# Side-chain swaps in a minibinder for a Nocardia DUF3558 protein

The binder covers a patch of strands and flanking loops on its target, a DUF3558 family protein from an unclassified Nocardia. The strands offer both aromatic and charged side chains, while the loops contribute leucine, methionine and several threonines. All structures and binding effects here are computed, not measured.

Target sequence: MITASHTRRRAMTILTAAATLIALVSGCTRNTDTATPPAPQWDPCTAFPEPAMQSIGMTDKSEEGTTGMRCSWSGPTGYRMDVWYHTNGADWKLGAEDITDATIGAYQGHTYHLTTQSHPYFCALQLQTRAANIVFEVTNSLHKDEDPCAVATRAATALEGYLPPVN

Starting binder sequence: MKKEKMKKILEKLAANKVKLEALKKANEFGRKRFAFLALDDLRDEGEKVTFEEVAEAVSILAPVVEKVKDDPNVTPEEILEKALEAISQ

Predicted complex (target, then binder):
Amino acid sequence: MITASHTRRRAMTILTAAATLIALVSGCTRNTDTATPPAPQWDPCTAFPEPAMQSIGMTDKSEEGTTGMRCSWSGPTGYRMDVWYHTNGADWKLGAEDITDATIGAYQGHTYHLTTQSHPYFCALQLQTRAANIVFEVTNSLHKDEDPCAVATRAATALEGYLPPVN
Amino acid sequence: MKKEKMKKILEKLAANKVKLEALKKANEFGRKRFAFLALDDLRDEGEKVTFEEVAEAVSILAPVVEKVKDDPNVTPEEILEKALEAISQ
């Protein structure tokens, strides 16, 4: 655009803009939009070393139906713990009750119960990370006196060092 | 999966009004979580099912629920009927 009007002057800056246009054309071929593979997803089934899980009494690890979004264990008193990692805005708090602020080290989040569960003893601990939310879900239909929110909090505290970046 | 087993899974999923309401509001990733939560409930009730079987049932139920999600008068029984029609021959 720097026609004669303003062309020349040195407008050497303008010549730089021409080089920029070449780069913009490359960008316009959608190299930012297409075929870029997703970053490797943090996977709860591989993120926690077996010794770490054993040290908190977790057994019977299950990857059933997983695509890297969920992993499940049995806890030392018979509860089930699932760890979820999701990268979208799914409404994981749908049907949530007793939503309470929670902090695990540098991670901020909430605990909550779900009315959608038929189990009388369910708690989710949902933590915010840079890329996604991590959710620790505890179901303890066999040990009704044990607070599932406290179980989730202890597990997340013990496993904090393996979680994806907070920011 | 056998149609009789699918019908049984659909009947148990649709019998829970709270679960149907959650499914109405779920997006694609929320539906996957729903399937795992449903799997746990079914197994706790003594059903011998796999995740793949429950996920297949949810894949049949979710489009039915989506079509009626804005209708406050639709009943769980009507939703089940439509899901069973979807698997009928």

Every swap is made in the binder. Each trial builds on the reference, the best design so far, and its swaps are kept only if it becomes the new reference.

## Trial 1: lysine 32 to methionine

Problem: Is the Met32 variant predicted to bind worse than the reference?

Solution: No, about equally. Either side chain packs from helix 3 against the target's Met69, suggesting that this contact needs no charge.

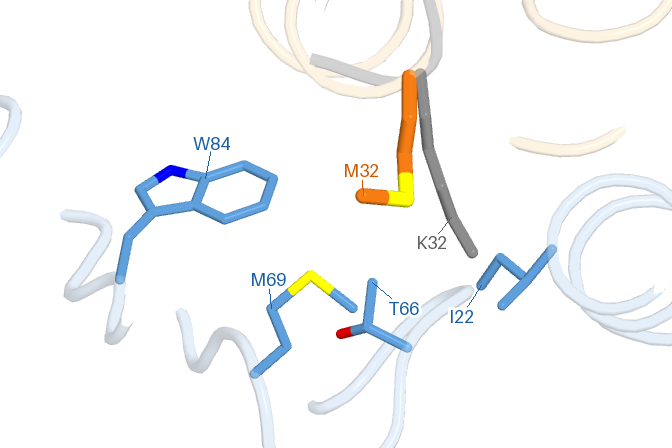
Lysine 32 to methionine near target Thr66, Met69 and Trp84, with the old side chain gray, the new one orange and target residues blue. Dashes in these pictures mark polar contacts in a single prediction; the discussion ignores those that don't recur across predictions.

## Trial 2: phenylalanine 29 to tyrosine, aspartate 44 to glutamate

Problem: This variant and the reference are expected to bind about equally. True or false?

Solution: True. In helix 3, Tyr29 keeps target Met69, adds packing on Trp84, Tyr85, His86 and Trp92, and hydrogen-bonds to the Tyr85 backbone. Glu44 keeps the bond to target Ser141 but loses His119. Gains and losses may cancel.

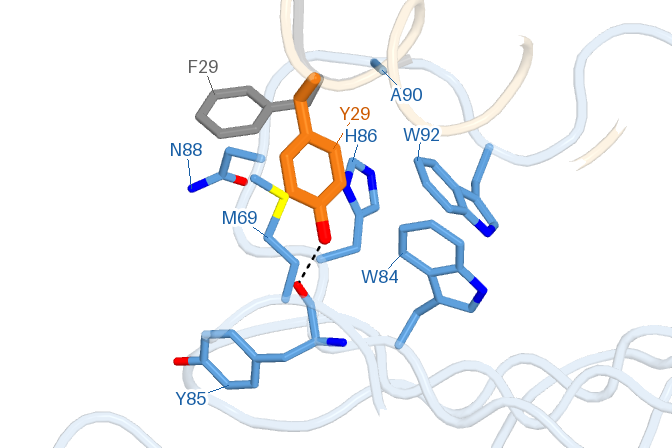
Phenylalanine 29 to tyrosine beside target Met69, Trp84, Tyr85, His86 and Trp92.

## Trial 3: alanine 22 to valine

Problem: How does Val22 affect predicted binding?

Solution: Positively, and this becomes the reference. Both residues pack from helix 2 on target Leu94, but valine's branched side chain probably fits that nonpolar neighbor more snugly.

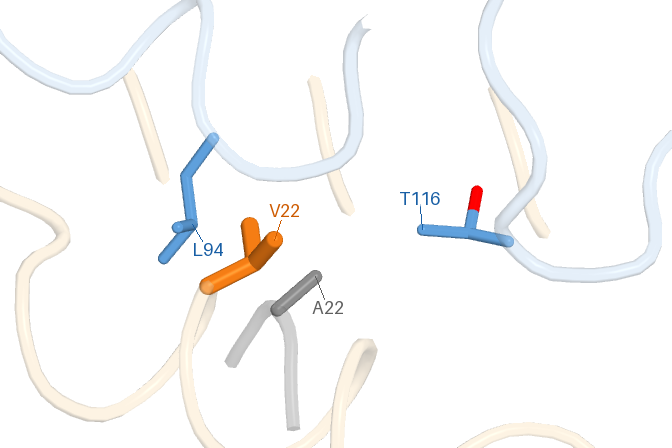
Alanine 22 to valine near target Leu94 and Thr116.

## Trial 4: alanine 26 to asparagine, asparagine 27 to tyrosine

Problem: Evaluate this pair: is the modelled binder better, worse or equivalent?

Solution: Much worse. Beforehand, these loop residues do little beyond Asn27 brushing target Asn88 and Gly89. The variant cannot be placed reliably, so contacts cannot explain the drop.

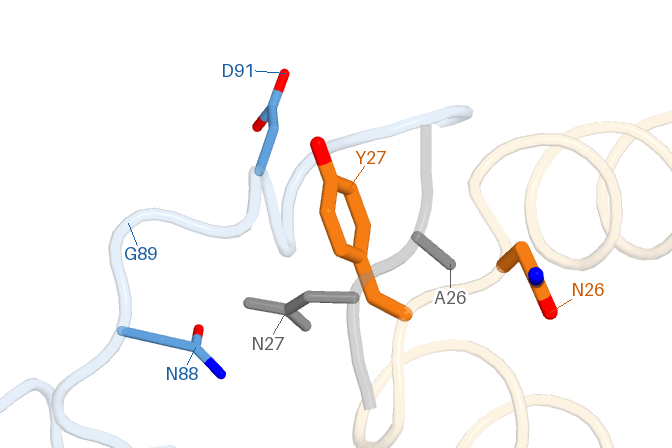
Alanine 26 to asparagine and asparagine 27 to tyrosine near target Asn88, Gly89 and Asp91.

## Trial 5: valine 18 to proline

Problem: Is Pro18 worth putting into helix 2?

Solution: Probably, yes. A large gain in binding is predicted, making this the reference. Val18 only grazes target Gly95 and Thr116, whereas Pro18 packs on Thr115 and Thr116. The binder's Asn16 and Val22 also engage Thr116, and its Lys19 hydrogen-bonds to Gln117. Proline's rigid ring may set the helix's start against this target loop.

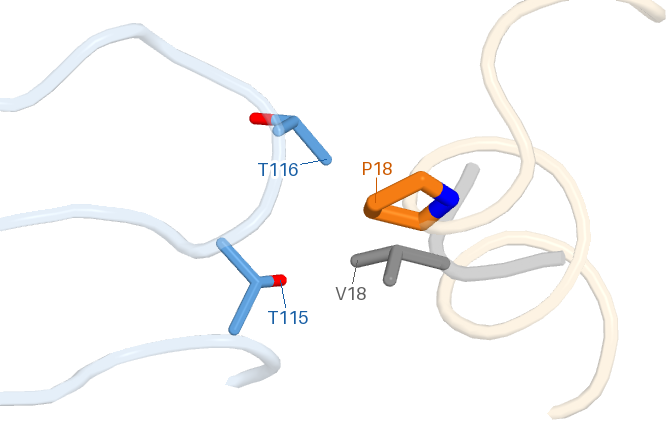
Valine 18 to proline beside target Thr115 and Thr116.

## Trial 6: phenylalanine 51 to leucine

Problem: Is the Leu51 variant expected to bind worse?

Solution: Yes, worse. Leucine still packs from helix 4 on target Glu64 and Gly65, but the backbone hydrogen bond to Glu64 disappears, as do bonds to target Thr116 and Gln117. A broad ring may seat the binder better.

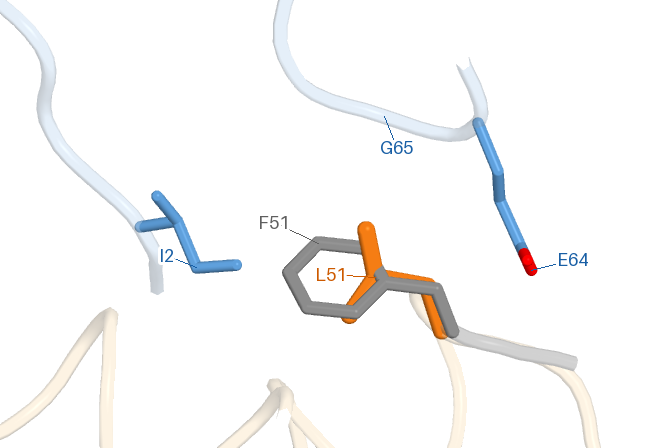
Phenylalanine 51 to leucine near target Glu64 and Gly65.

## Trial 7: alanine 26 to glycine, phenylalanine 29 to leucine

Problem: This pair leaves predicted binding about the same. True or false?

Solution: False; it is far worse. Gly26 gives up alanine's light touch on target Asp91 and Leu94, while Leu29 keeps Met69 and trades Asn88 for Trp92. A looser loop or the missing ring could be responsible.

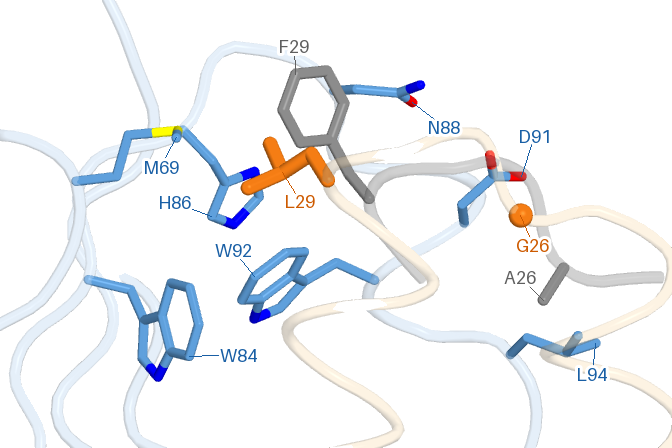
Alanine 26 to glycine and phenylalanine 29 to leucine near target Met69, Asn88, Asp91, Trp92 and Leu94.

## Trial 8: alanine 26 to methionine, aspartate 41 to valine

Problem: How do Met26 and Val41 affect modelled binding?

Solution: Very negatively. Met26 merely skims target Leu94 and Thr116. In helix 3, valine's nonpolar side chain cannot replace aspartate's hydrogen bond to target Gln117. Either swap could carry the cost.

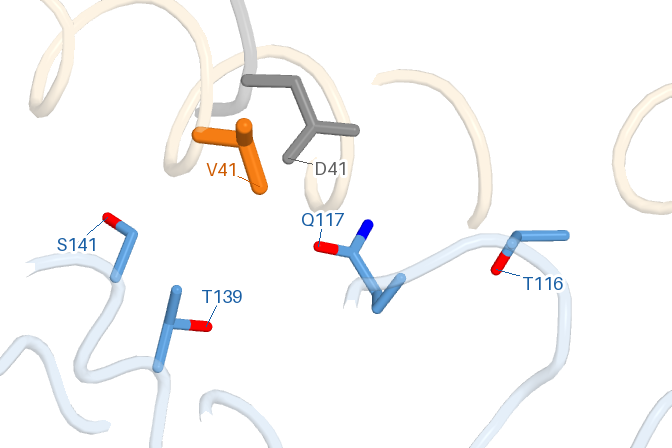
Aspartate 41 to valine near target Gln117, Thr139 and Ser141.

## Trial 9: valine 22 to alanine, lysine 25 to tyrosine

Problem: Evaluate this helix 2 pair: better, worse or equivalent in the prediction?

Solution: Far worse. Tyr25 packs on target Leu94 as lysine does, but Ala22 hardly reaches Leu94 or Thr116. Lost valine packing is a plausible cause, consistent with trial 3, though tyrosine may contribute.

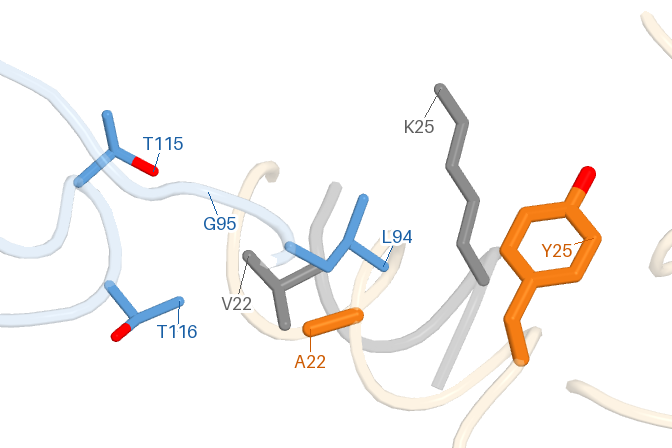
Valine 22 to alanine and lysine 25 to tyrosine near target Leu94 and Thr116.

## Trial 10: phenylalanine 29 to arginine, arginine 33 to methionine

Problem: Are these helix 3 swaps worth making?

Solution: Probably not; binding is predicted to fall sharply. Arg29 keeps target Met69 and bonds to the Tyr85 backbone. Met33 packs on target Trp84 and His86 but forfeits arginine's salt bridge to Glu137 and hydrogen bonds to Tyr112 and the Trp92 backbone. The binder shifts, perhaps for lack of that polar anchor.

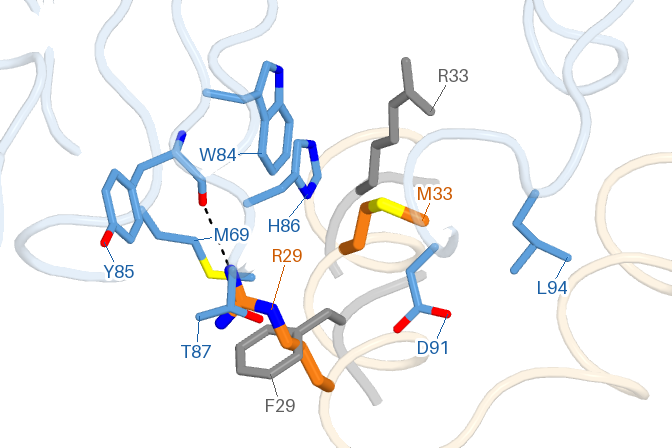
Phenylalanine 29 to arginine and arginine 33 to methionine near target Met69, Trp84, Tyr85 and His86.

## Trial 11: phenylalanine 29 to threonine, aspartate 41 to tyrosine

Problem: Is this variant predicted to bind worse?

Solution: Yes, much worse. Little Thr29 loses packing on target Met69 and Asn88 and only grazes Trp92. Tyr41 brushes target Gln117 without aspartate's hydrogen bond. Both losses may matter.

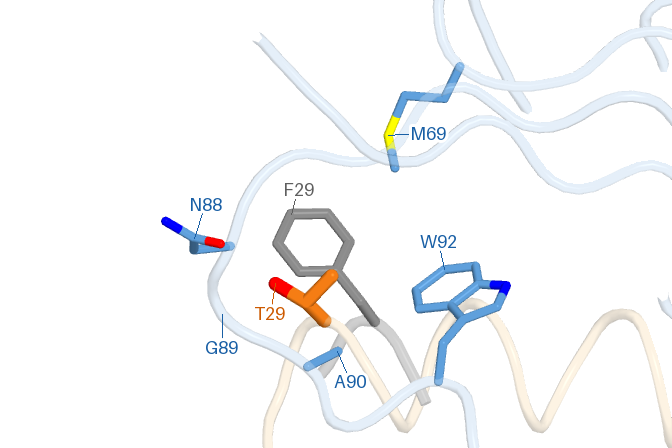
Phenylalanine 29 to threonine near target Met69, Asn88 and Trp92.

## Trial 12: alanine 26 to valine

Problem: The Val26 variant should match the reference in modelled binding. True or false?

Solution: False; it is worse. Valine still skims target Leu94, but the binder's Asn27 loses packing on Asp91 and its Lys19 loses the bond to Gln117. With so little direct contact, position 26 may matter through loop shape.

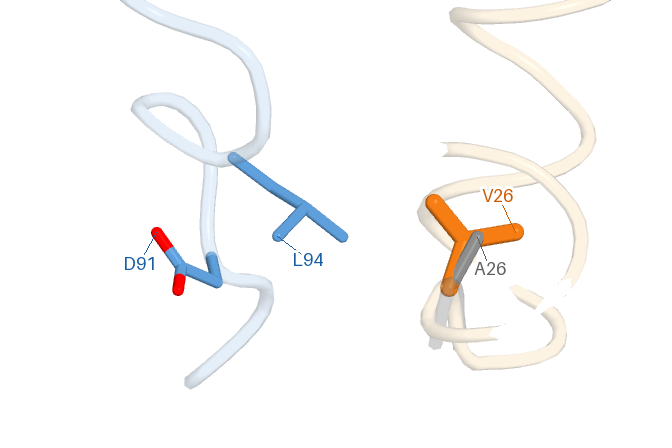
Alanine 26 to valine near target Asp91 and Leu94.

## Trial 13: asparagine 27 to aspartate, aspartate 40 to tyrosine

Problem: How do Asp27 and Tyr40 affect expected binding?

Solution: Positively, and both enter the reference. Asp27 gives up asparagine's contacts with target Asp91. In helix 3, Asp40 sits near the like-charged target Asp82, whereas Tyr40 hydrogen-bonds to Arg70 and Asp82 and packs on Arg80 and Asp82. Replacing repulsion with bonding plausibly helps, although neither swap is tested alone.

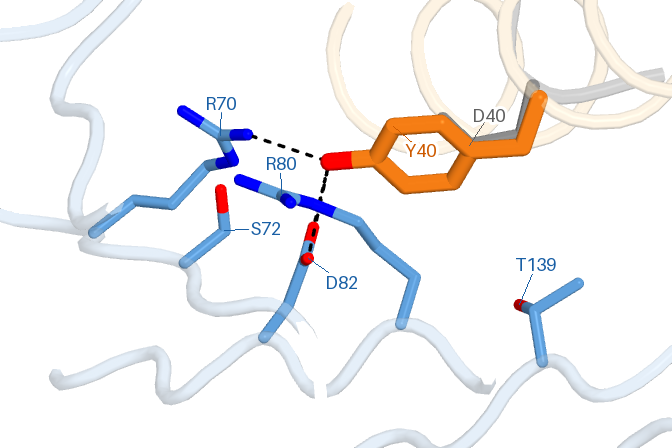
Aspartate 40 to tyrosine among target Arg70, Arg80 and Asp82.

## Trial 14: glycine 30 to methionine, lysine 32 to leucine

Problem: Evaluate this helix 3 pair: is the predicted binder better, worse or equivalent?

Solution: About equivalent. Met30 adds only glancing contact with target Asp91, Trp92 and Leu94, and Leu32 keeps Thr66 while trading Met69 for Trp84. The binder's Arg33 loses Trp92 but gains packing on Tyr112 and Glu137, which may balance out.

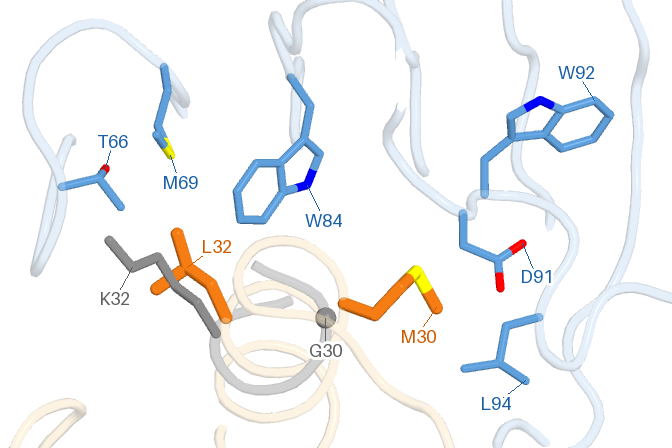
Glycine 30 to methionine and lysine 32 to leucine near target Thr66, Met69, Trp84 and Trp92.

## Trial 15: serine 59 to alanine, glutamate 66 to glutamine

Problem: Are these helix 4 swaps worth making?

Solution: Not for binding; no real change is expected. Neither position steadily touches the target before or after, which probably explains the indifference.

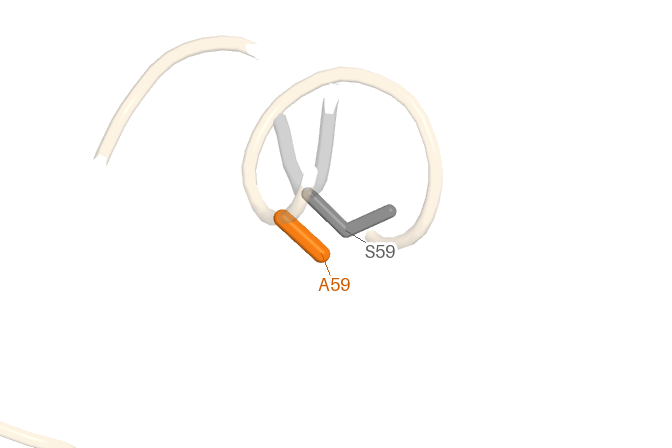
Serine 59 to alanine, with no target residue close enough to draw.

## Trial 16: lysine 19 to leucine, arginine 43 to glutamate

Problem: Is this variant predicted to bind worse?

Solution: No, better, and it becomes the reference. In helix 2, Leu19 touches target Thr116 more lightly than lysine, and in helix 3, Glu43 loses arginine's salt bridge to target Glu64. The binder's Phe34 gains packing on Leu94, but the contacts do not clearly explain the improvement.

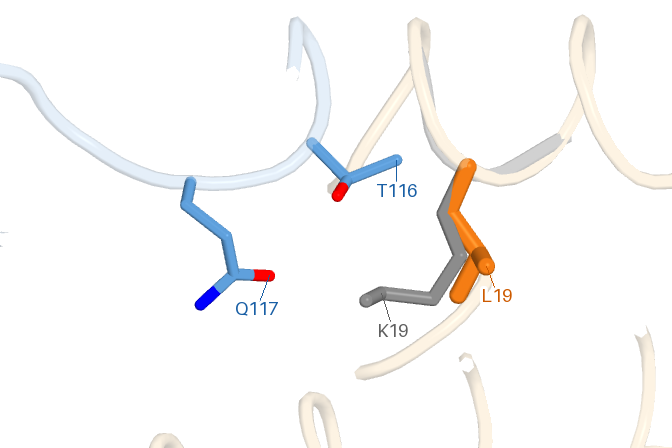
Lysine 19 to leucine near target Thr116 and Gln117.

## What this target wants from a binder

The best design carries Pro18, Leu19, Val22, Asp27, Tyr40 and Glu43. It is predicted to bind far better than the start, with a confidently modelled interface.

Final binder sequence: MKKEKMKKILEKLAANKPLLEVLKKADEFGRKRFAFLALYDLEDEGEKVTFEEVAEAVSILAPVVEKVKDDPNVTPEEILEKALEAISQ

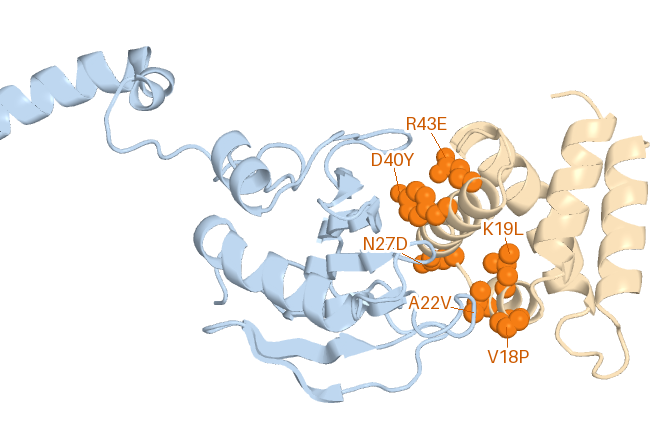
The final complex, with the target pale blue, the binder pale orange and side chains that differ from the start as orange spheres.

The predictions favor compact nonpolar residues in helix 2: Pro18 against target Thr115 and Thr116, and Val22 against Leu94 and Thr116. Both are supported by single swaps, as are Ala26 in the binder's loop and Phe51 over target Gly65.

In helix 3, the evidence comes mostly from paired swaps. It favors an aromatic ring at 29 beside target Trp84 and His86, Arg33 paired with target Glu137, Tyr40 bridging target Arg70 and Asp82, and Asp41 bonded to target Gln117. The binder's Phe34, Phe36 and Leu37 add nonpolar packing but are never varied. Position 32 is tolerant, and the salt bridge from 43 appears dispensable.

The predictions argue against replacing Ala26 or shrinking Val22 or Phe51. More tentatively, they discourage removing the ring at 29, giving up the polar bonds at 33 and 41, or placing a negative charge beside the target's Asp82.